The starting design was a 63-residue minibinder that sat with its first and third helices against a barstar family protein from Streptomyces.

Target sequence: MRFTDGLDVVTPSGIREVLDEASRRGFALYVLDTDGRADRESFFHAVRETLPLDPPLTSSRSWDALADSLWEGLRTETSGSSRVVVVWRDVVTPDGAAEEDFRTALEVLGDVAGSLADPGITGGAPKHVPVRVAVGPRHGSTATATATAEDTGDRVYPRPA

Starting binder sequence: PENKAEMTIQEWFEYEDETGDADDFEAFLERQIAEARRRGRSRRVLIRLQRILLRARRKRRRR

Structure prediction before any mutation:
Amino acid sequence: MRFTDGLDVVTPSGIREVLDEASRRGFALYVLDTDGRADRESFFHAVRETLPLDPPLTSSRSWDALADSLWEGLRTETSGSSRVVVVWRDVVTPDGAAEEDFRTALEVLGDVAGSLADPGITGGAPKHVPVRVAVGPRHGSTATATATAEDTGDRVYPRPA
Amino acid sequence: PENKAEMTIQEWFEYEDETGDADDFEAFLERQIAEARRRGRSRRVLIRLQRILLRARRKRRRR
Repeated sequence: MRFTDGLDVVTPSGIREVLDEASRRGFALYVLDTDGRADRESFFHAVRETLPLDPPLTSSRSWDALADSLWEGLRTETSGSSRVVVVWRDVVTPDGAAEEDFRTALEVLGDVAGSLADPGITGGAPKHVPVRVAVGPRHGSTATATATAEDTGDRVYPRPA
Repeated sequence: PENKAEMTIQEWFEYEDETGDADDFEAFLERQIAEARRRGRSRRVLIRLQRILLRARRKRRRR
């Protein structure tokens, strides 16, 4: 498995391969665990507990403050030497209000990864921090346990044939 | 206005998030960049401020 730049959404089975490859290649691995949730509060809590933030978030609910602190934290934490990967594992496909929060979280993580990798923004010192997010179907959402995805939200997560 | 002039950048993030007033935040960032250049602040500080401004502008122009 190759770590392409930027954010990519994977299946729960695919995340094991990401974790194994990161370990094998000696990447500095940051794992976000929101206990299956994707709401704003769960995401901010996991980020504050796990990812490098500079400055630390004191009481922020601001997506922009998180993006700024995380960008600087990732840039500083690994400047010049370490390869870093960020994994957000075991997200259950969000619904309701959590769907908007999840979409925003993905946009923030993608923007951080993209702007770290952009030589124009970094002044010629880009940093490649792949981000992988594992999203799976809501377990037990149907009594039939069918293999066909019936509640996929906006983004399609096709099943392997 | 005078409360805004004394706010830290993190307080500005929260103000903009709560009020939706993107124009005031962008104006604040532009002043911070101009001040940083005038004071000869490091390139790292300027890059960070410019990234924040670029993100703020992108969010406003979104869709």

The site was largely helical and acidic. From binder helix 3, Arg44, Arg48, Arg55, Arg58 and Lys59 formed salt bridges across the target's Glu72, Asp68, Asp64 and Asp111, while binder Ile47 and Arg51 rested on target Trp71. Helix 1 set Phe13 against target Asp64, Ala65 and Asp68. Structures and outcomes alike were computed, with no assay behind any verdict. Each round applied swaps to the incumbent, the best design so far.

Round 1 tried E14R, D17Q and R48G on the target: a predicted impairment. Binder Asp17 and Arg48 had formed salt bridges with target Arg40 and Asp68, respectively, whereas binder Glu14 had only grazed the surface. The variant could not be placed reliably. Losing those charge pairs was a plausible cause, though no single swap could be blamed.

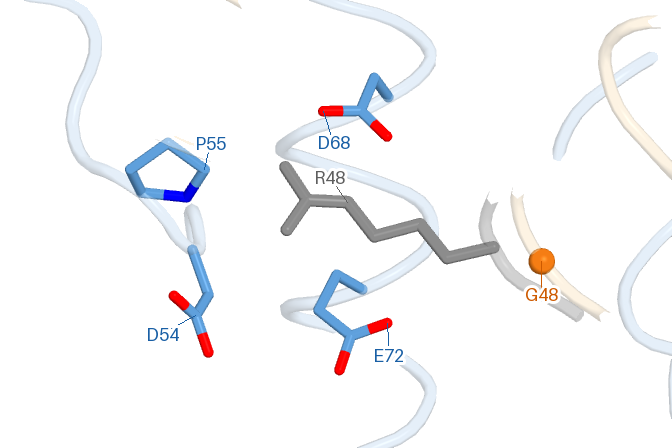
R48G overlaid on the earlier pose, with the old side chain gray, the new one orange, and target Asp54, Pro55, Asp68 and Glu72 blue. In every panel, a dashed line is a polar contact in that particular model; the text counts only contacts that most of the models share.

Round 2 checked Q10K in silico; it looked like a downgrade. Binder Gln10, in helix 1, had only brushed target Pro55 and Ser60, yet lysine left the binding mode uncertain. Such faint contacts did not explain the loss.

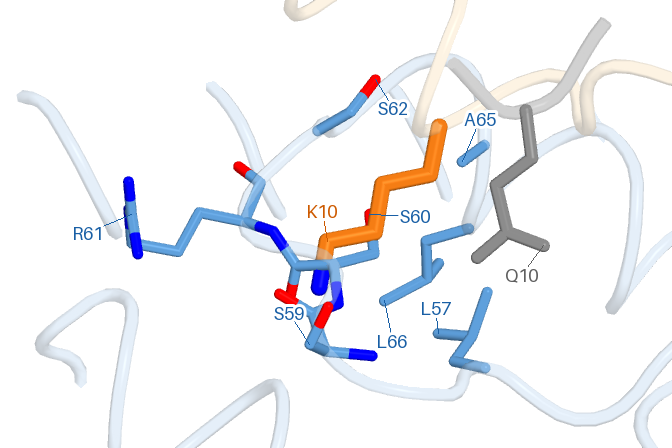
Q10K overlaid on the earlier pose, with target Ser59, Ser60 and Arg61.

Round 3 logged Q10I, E18D and I52S as likely looser than the incumbent, with no dependable pose. Shortening binder Glu18 might have broken its salt bridge to target Arg61, and serine offered less bulk than binder Ile52 had placed against target Asp68. Neither effect was separable from the change at binder position 10.

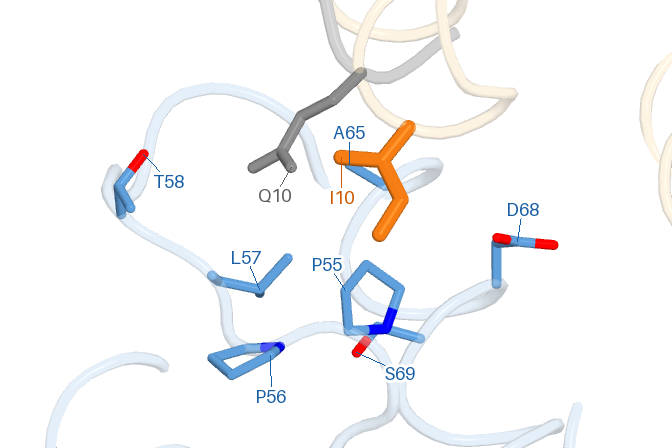
Q10I with target Pro55, Ala65 and Asp68.

Round 4 set E16H against the incumbent: a tie in predicted binding. Binder Glu16 had sat near the like-charged target Asp64, which histidine only skimmed. Binder Glu14 gained a salt bridge to target Arg61, and binder Asp17 a hydrogen bond to target Ser62. However, Asp17 also approached target Asp64, perhaps trading one repulsion for another. The swap was not kept.

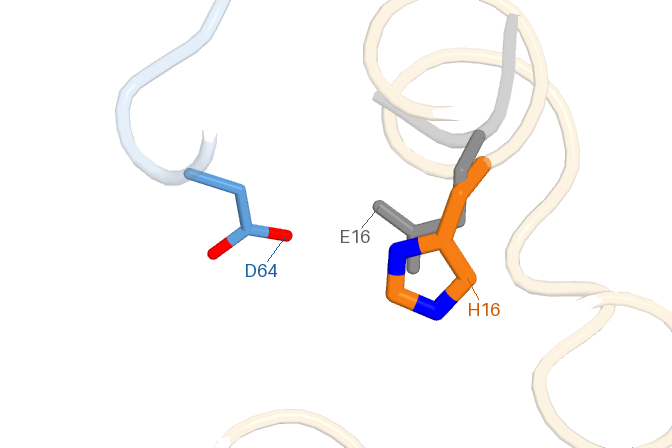
E16H with target Asp64.

In round 5, with D17N, R55Y and R62S, predicted recognition of the target was poorer than the incumbent's. Binder Asp17 had paired with target Arg40, binder Arg55 with target Asp64 and Asp111, and binder Arg62 with target Glu107. With all three neutralized, no convincing complex emerged, suggesting that at least one charge mattered.

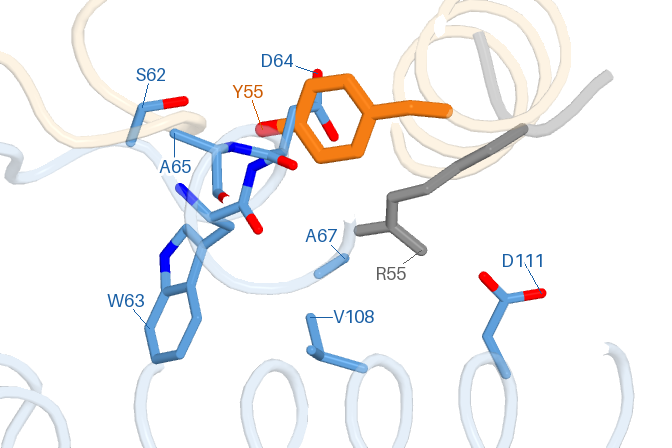
R55Y overlaid on the earlier pose, with target Asp64, Ala67 and Asp111.

With F13M in round 6, modelled engagement of the target stayed about the same. Methionine covered target Asp64, Ala65 and Asp68 as phenylalanine had, so hydrophobic bulk seemed sufficient at this helix 1 position without an aromatic ring. The incumbent retained Phe13.

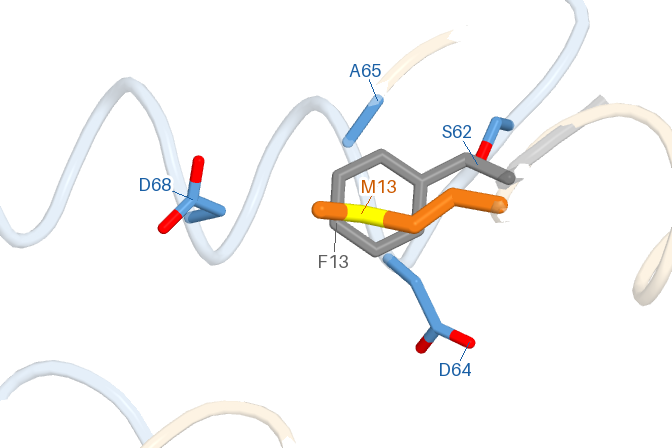
F13M with target Asp64, Ala65 and Asp68.

Round 7 tried R48N on the target: a probable impairment. Binder Arg48 had reached from helix 3 to pair with target Asp68 and lie against target Glu72. Asparagine, short and neutral, could not supply that salt bridge, and the variant found no clear placement.

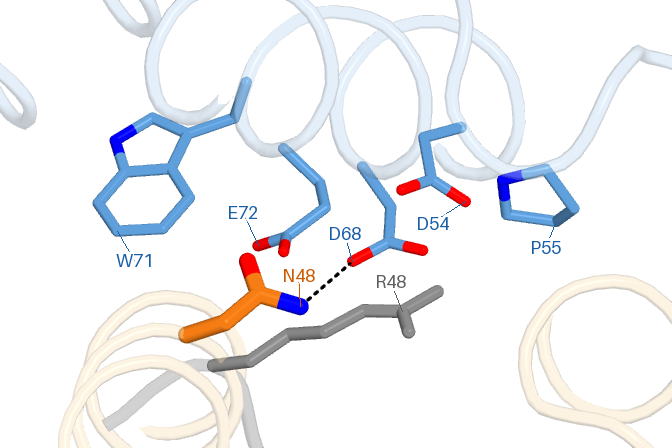
R48N with target Asp68, Trp71 and Glu72.

Round 8 checked R48Q in silico; it read as a downgrade. Glutamine offered more reach than asparagine, but the pose was again unresolved. A neutral hydrogen-bonding group apparently could not replace arginine beside target Asp68 and Glu72.

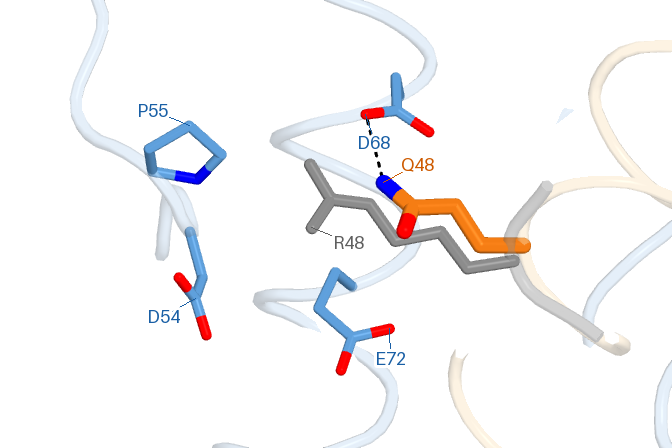
R48Q with target Asp54, Pro55, Asp68 and Glu72.

Round 9 logged R44Y, R55Q and R58Y, with binding expected to be looser than the incumbent's. These binder arginines had tied helix 3 to target Glu72, Asp64 and Asp111. Without them no trustworthy pose formed, consistent with a collective need for positive charge. The starting design remained the incumbent.

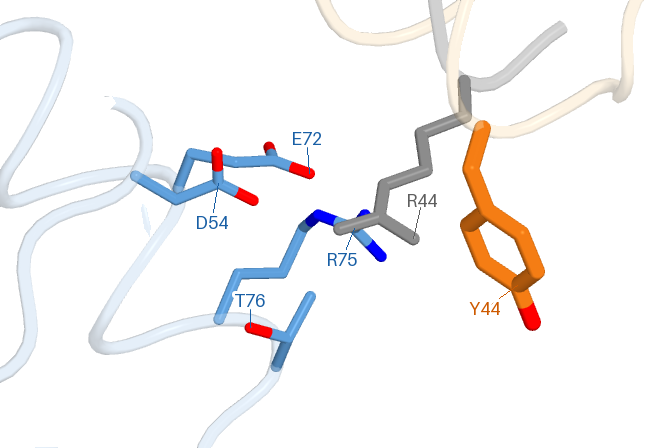
R44Y with target Glu72, Arg75 and Thr76.

Round 10 set I47Q against the incumbent: a large predicted advantage to the variant. Binder Ile47 had nestled against target Trp71 and Thr122, whereas glutamine only grazed target Ile121 and Gly123. Meanwhile, binder Arg51 exchanged a salt bridge with target Asp111 for one with target Glu72, binder Arg44 escaped the like charge of target Arg75, and binder Glu18 lost its pairing with target Arg61. Glutamine's own contacts did not explain the gain, which may have come from this rearrangement. I47Q was carried forward.

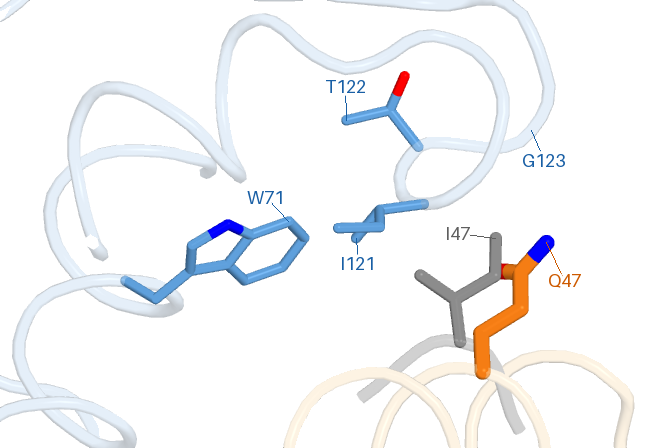
I47Q with target Trp71, Ile121, Thr122 and Gly123.

In round 11's R58M variant, computed recognition was far poorer than in the incumbent. Binder Arg58, toward the end of helix 3, had formed a salt bridge with target Asp111. Methionine kept a long side chain but no charge, and the complex became uncertain, which pointed to that bridge as an anchor.

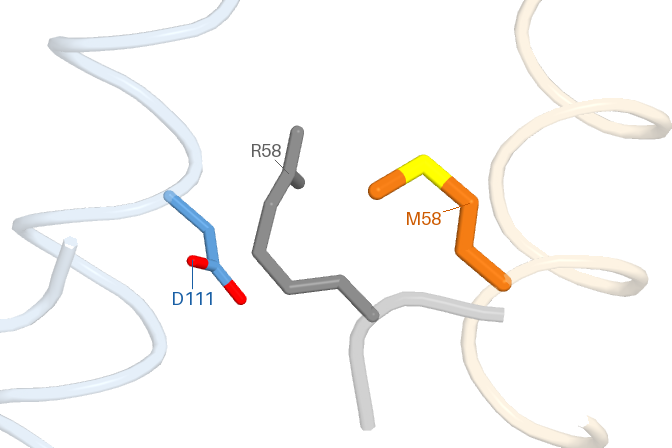
R58M with target Asp111.

With R51H in round 12, predicted engagement intensified. Binder Arg51 had bridged to target Asp68 and Glu72 while leaning on target Trp71 and Ile121. Histidine hydrogen-bonded to that aspartate and stayed against the tryptophan, and binder Gln47 gained hydrogen bonds to target Arg75 and the backbone of target Thr122. A compact polar ring may have let this stretch of helix settle better. The variant, carrying I47Q and R51H, became the incumbent.

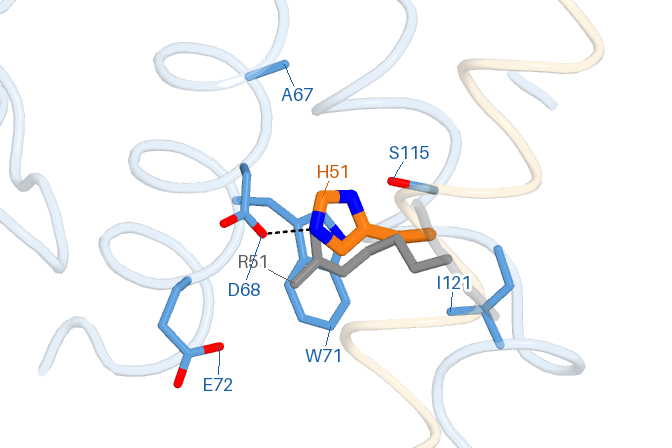
R51H with target Asp68, Trp71, Glu72 and Ile121.

Round 13 tried E2P, D24G and Q47I on the target: a predicted improvement. The restored binder Ile47 gave up glutamine's hydrogen bonds for packing against target Trp71 and Thr122, and binder His51 gained contact with target Ile121. Binder positions 2 and 24 lay in loops, without lasting target contact before or after. Isoleucine might have suited His51 better than Arg51, or proline and glycine might have helped by altering loop conformation. No swap was isolated, and all three were kept.

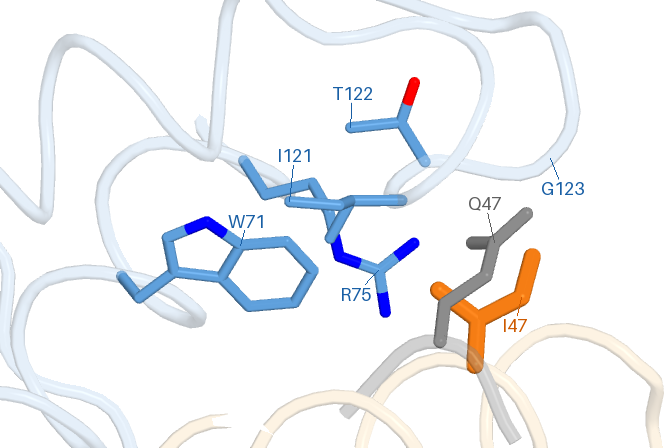
Q47I with target Trp71, Arg75 and Thr122.

Round 14 checked R44Y, I52W and L54M in silico; they looked like a severe downgrade. Binder Tyr44 lay against target Arg75 but lacked arginine's salt bridge to target Glu72. Binder Trp52 spread from target Asp68 onto Asp64 and Ala67, while binder Met54 lost leucine's contact with target Ile121. Binder His51 also came away from target Trp71 and Ile121. The new contacts apparently could not compensate for the lost ones, though each swap's share was unknown.

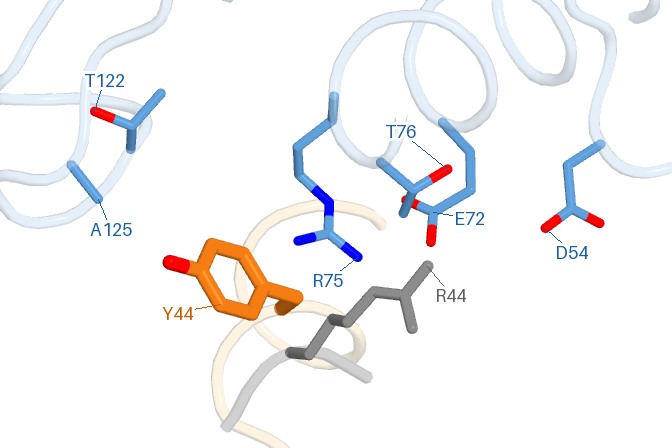
R44Y with target Glu72, Arg75, Thr76 and Thr122.

Round 15 logged R48E, predicted to bind far more loosely than the incumbent. Binder Arg48 had paired with target Asp68 and donated a hydrogen bond to the backbone of target Asp54. Glutamate instead put negative charge beside target Asp68 and Glu72, presumably turning attraction into repulsion.

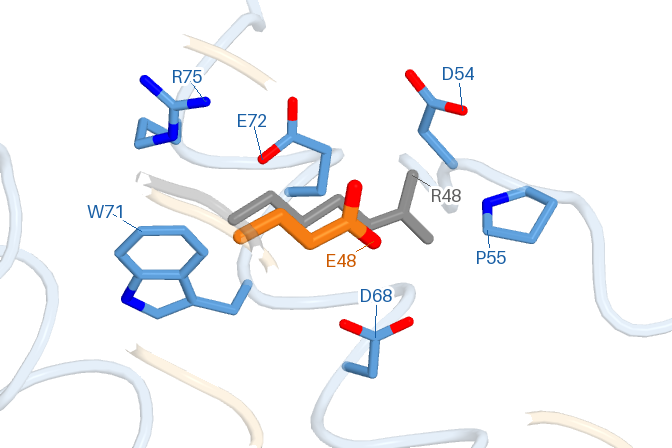
R48E with target Asp54, Asp68 and Glu72.

Round 16 set R55D against the incumbent: a large computed advantage to the incumbent. Binder Arg55 had spanned target Asp64 and Asp111. Aspartate held no stable contact, probably being too short and of the same charge as both partners, and binder Ile47 slipped off target Trp71.

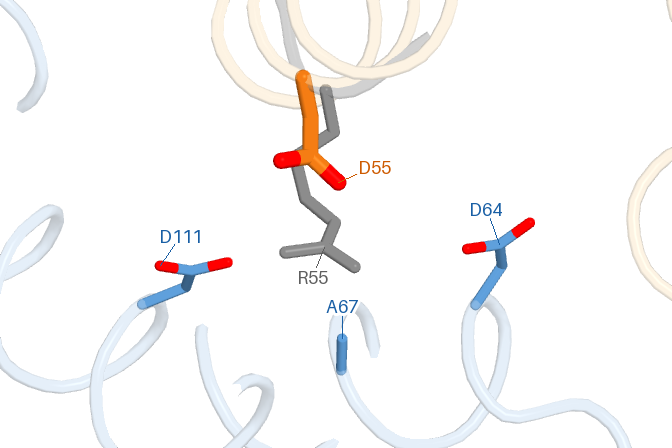
R55D with target Asp64, Ala67 and Asp111.

The best design overall came from round 13. It carried E2P, D24G and R51H, with position 47 back to isoleucine, and was predicted to bind far better than the start, through a confidently modelled interface.

Final binder sequence: PPNKAEMTIQEWFEYEDETGDADGFEAFLERQIAEARRRGRSRRVLIRLQHILLRARRKRRRR

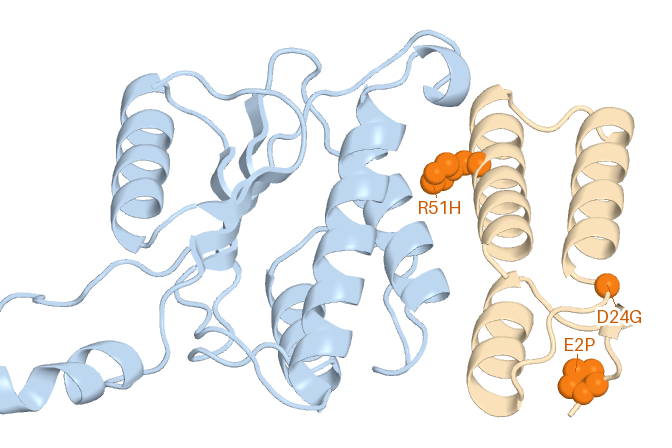
The whole final complex, with the target pale blue, the binder pale orange, and side chains differing from the start as orange spheres.

For this target, the predictions favored a positively charged helix 3 laid along the acidic site. The clearest cases were binder Arg48 facing target Asp68, binder Arg55 between target Asp64 and Asp111, and binder Arg58 at target Asp111. Binder Arg44 and Lys59 also made salt bridges but were never tested alone. Around target Trp71 and Ile121, histidine was favored over arginine at binder position 51, with binder Ile47, Ile52 and Leu54 packing nearby, although glutamine had done far better at 47 while Arg51 was present. Helix 1 tolerated methionine at 13 and histidine at 16, but not lysine at 10, so added positive charge was no general remedy. The changes to avoid were acidic residues at binder positions 48 and 55, loss of charge at 48 or 58, and, less certainly, combinations that pulled His51 off its hydrophobic patch.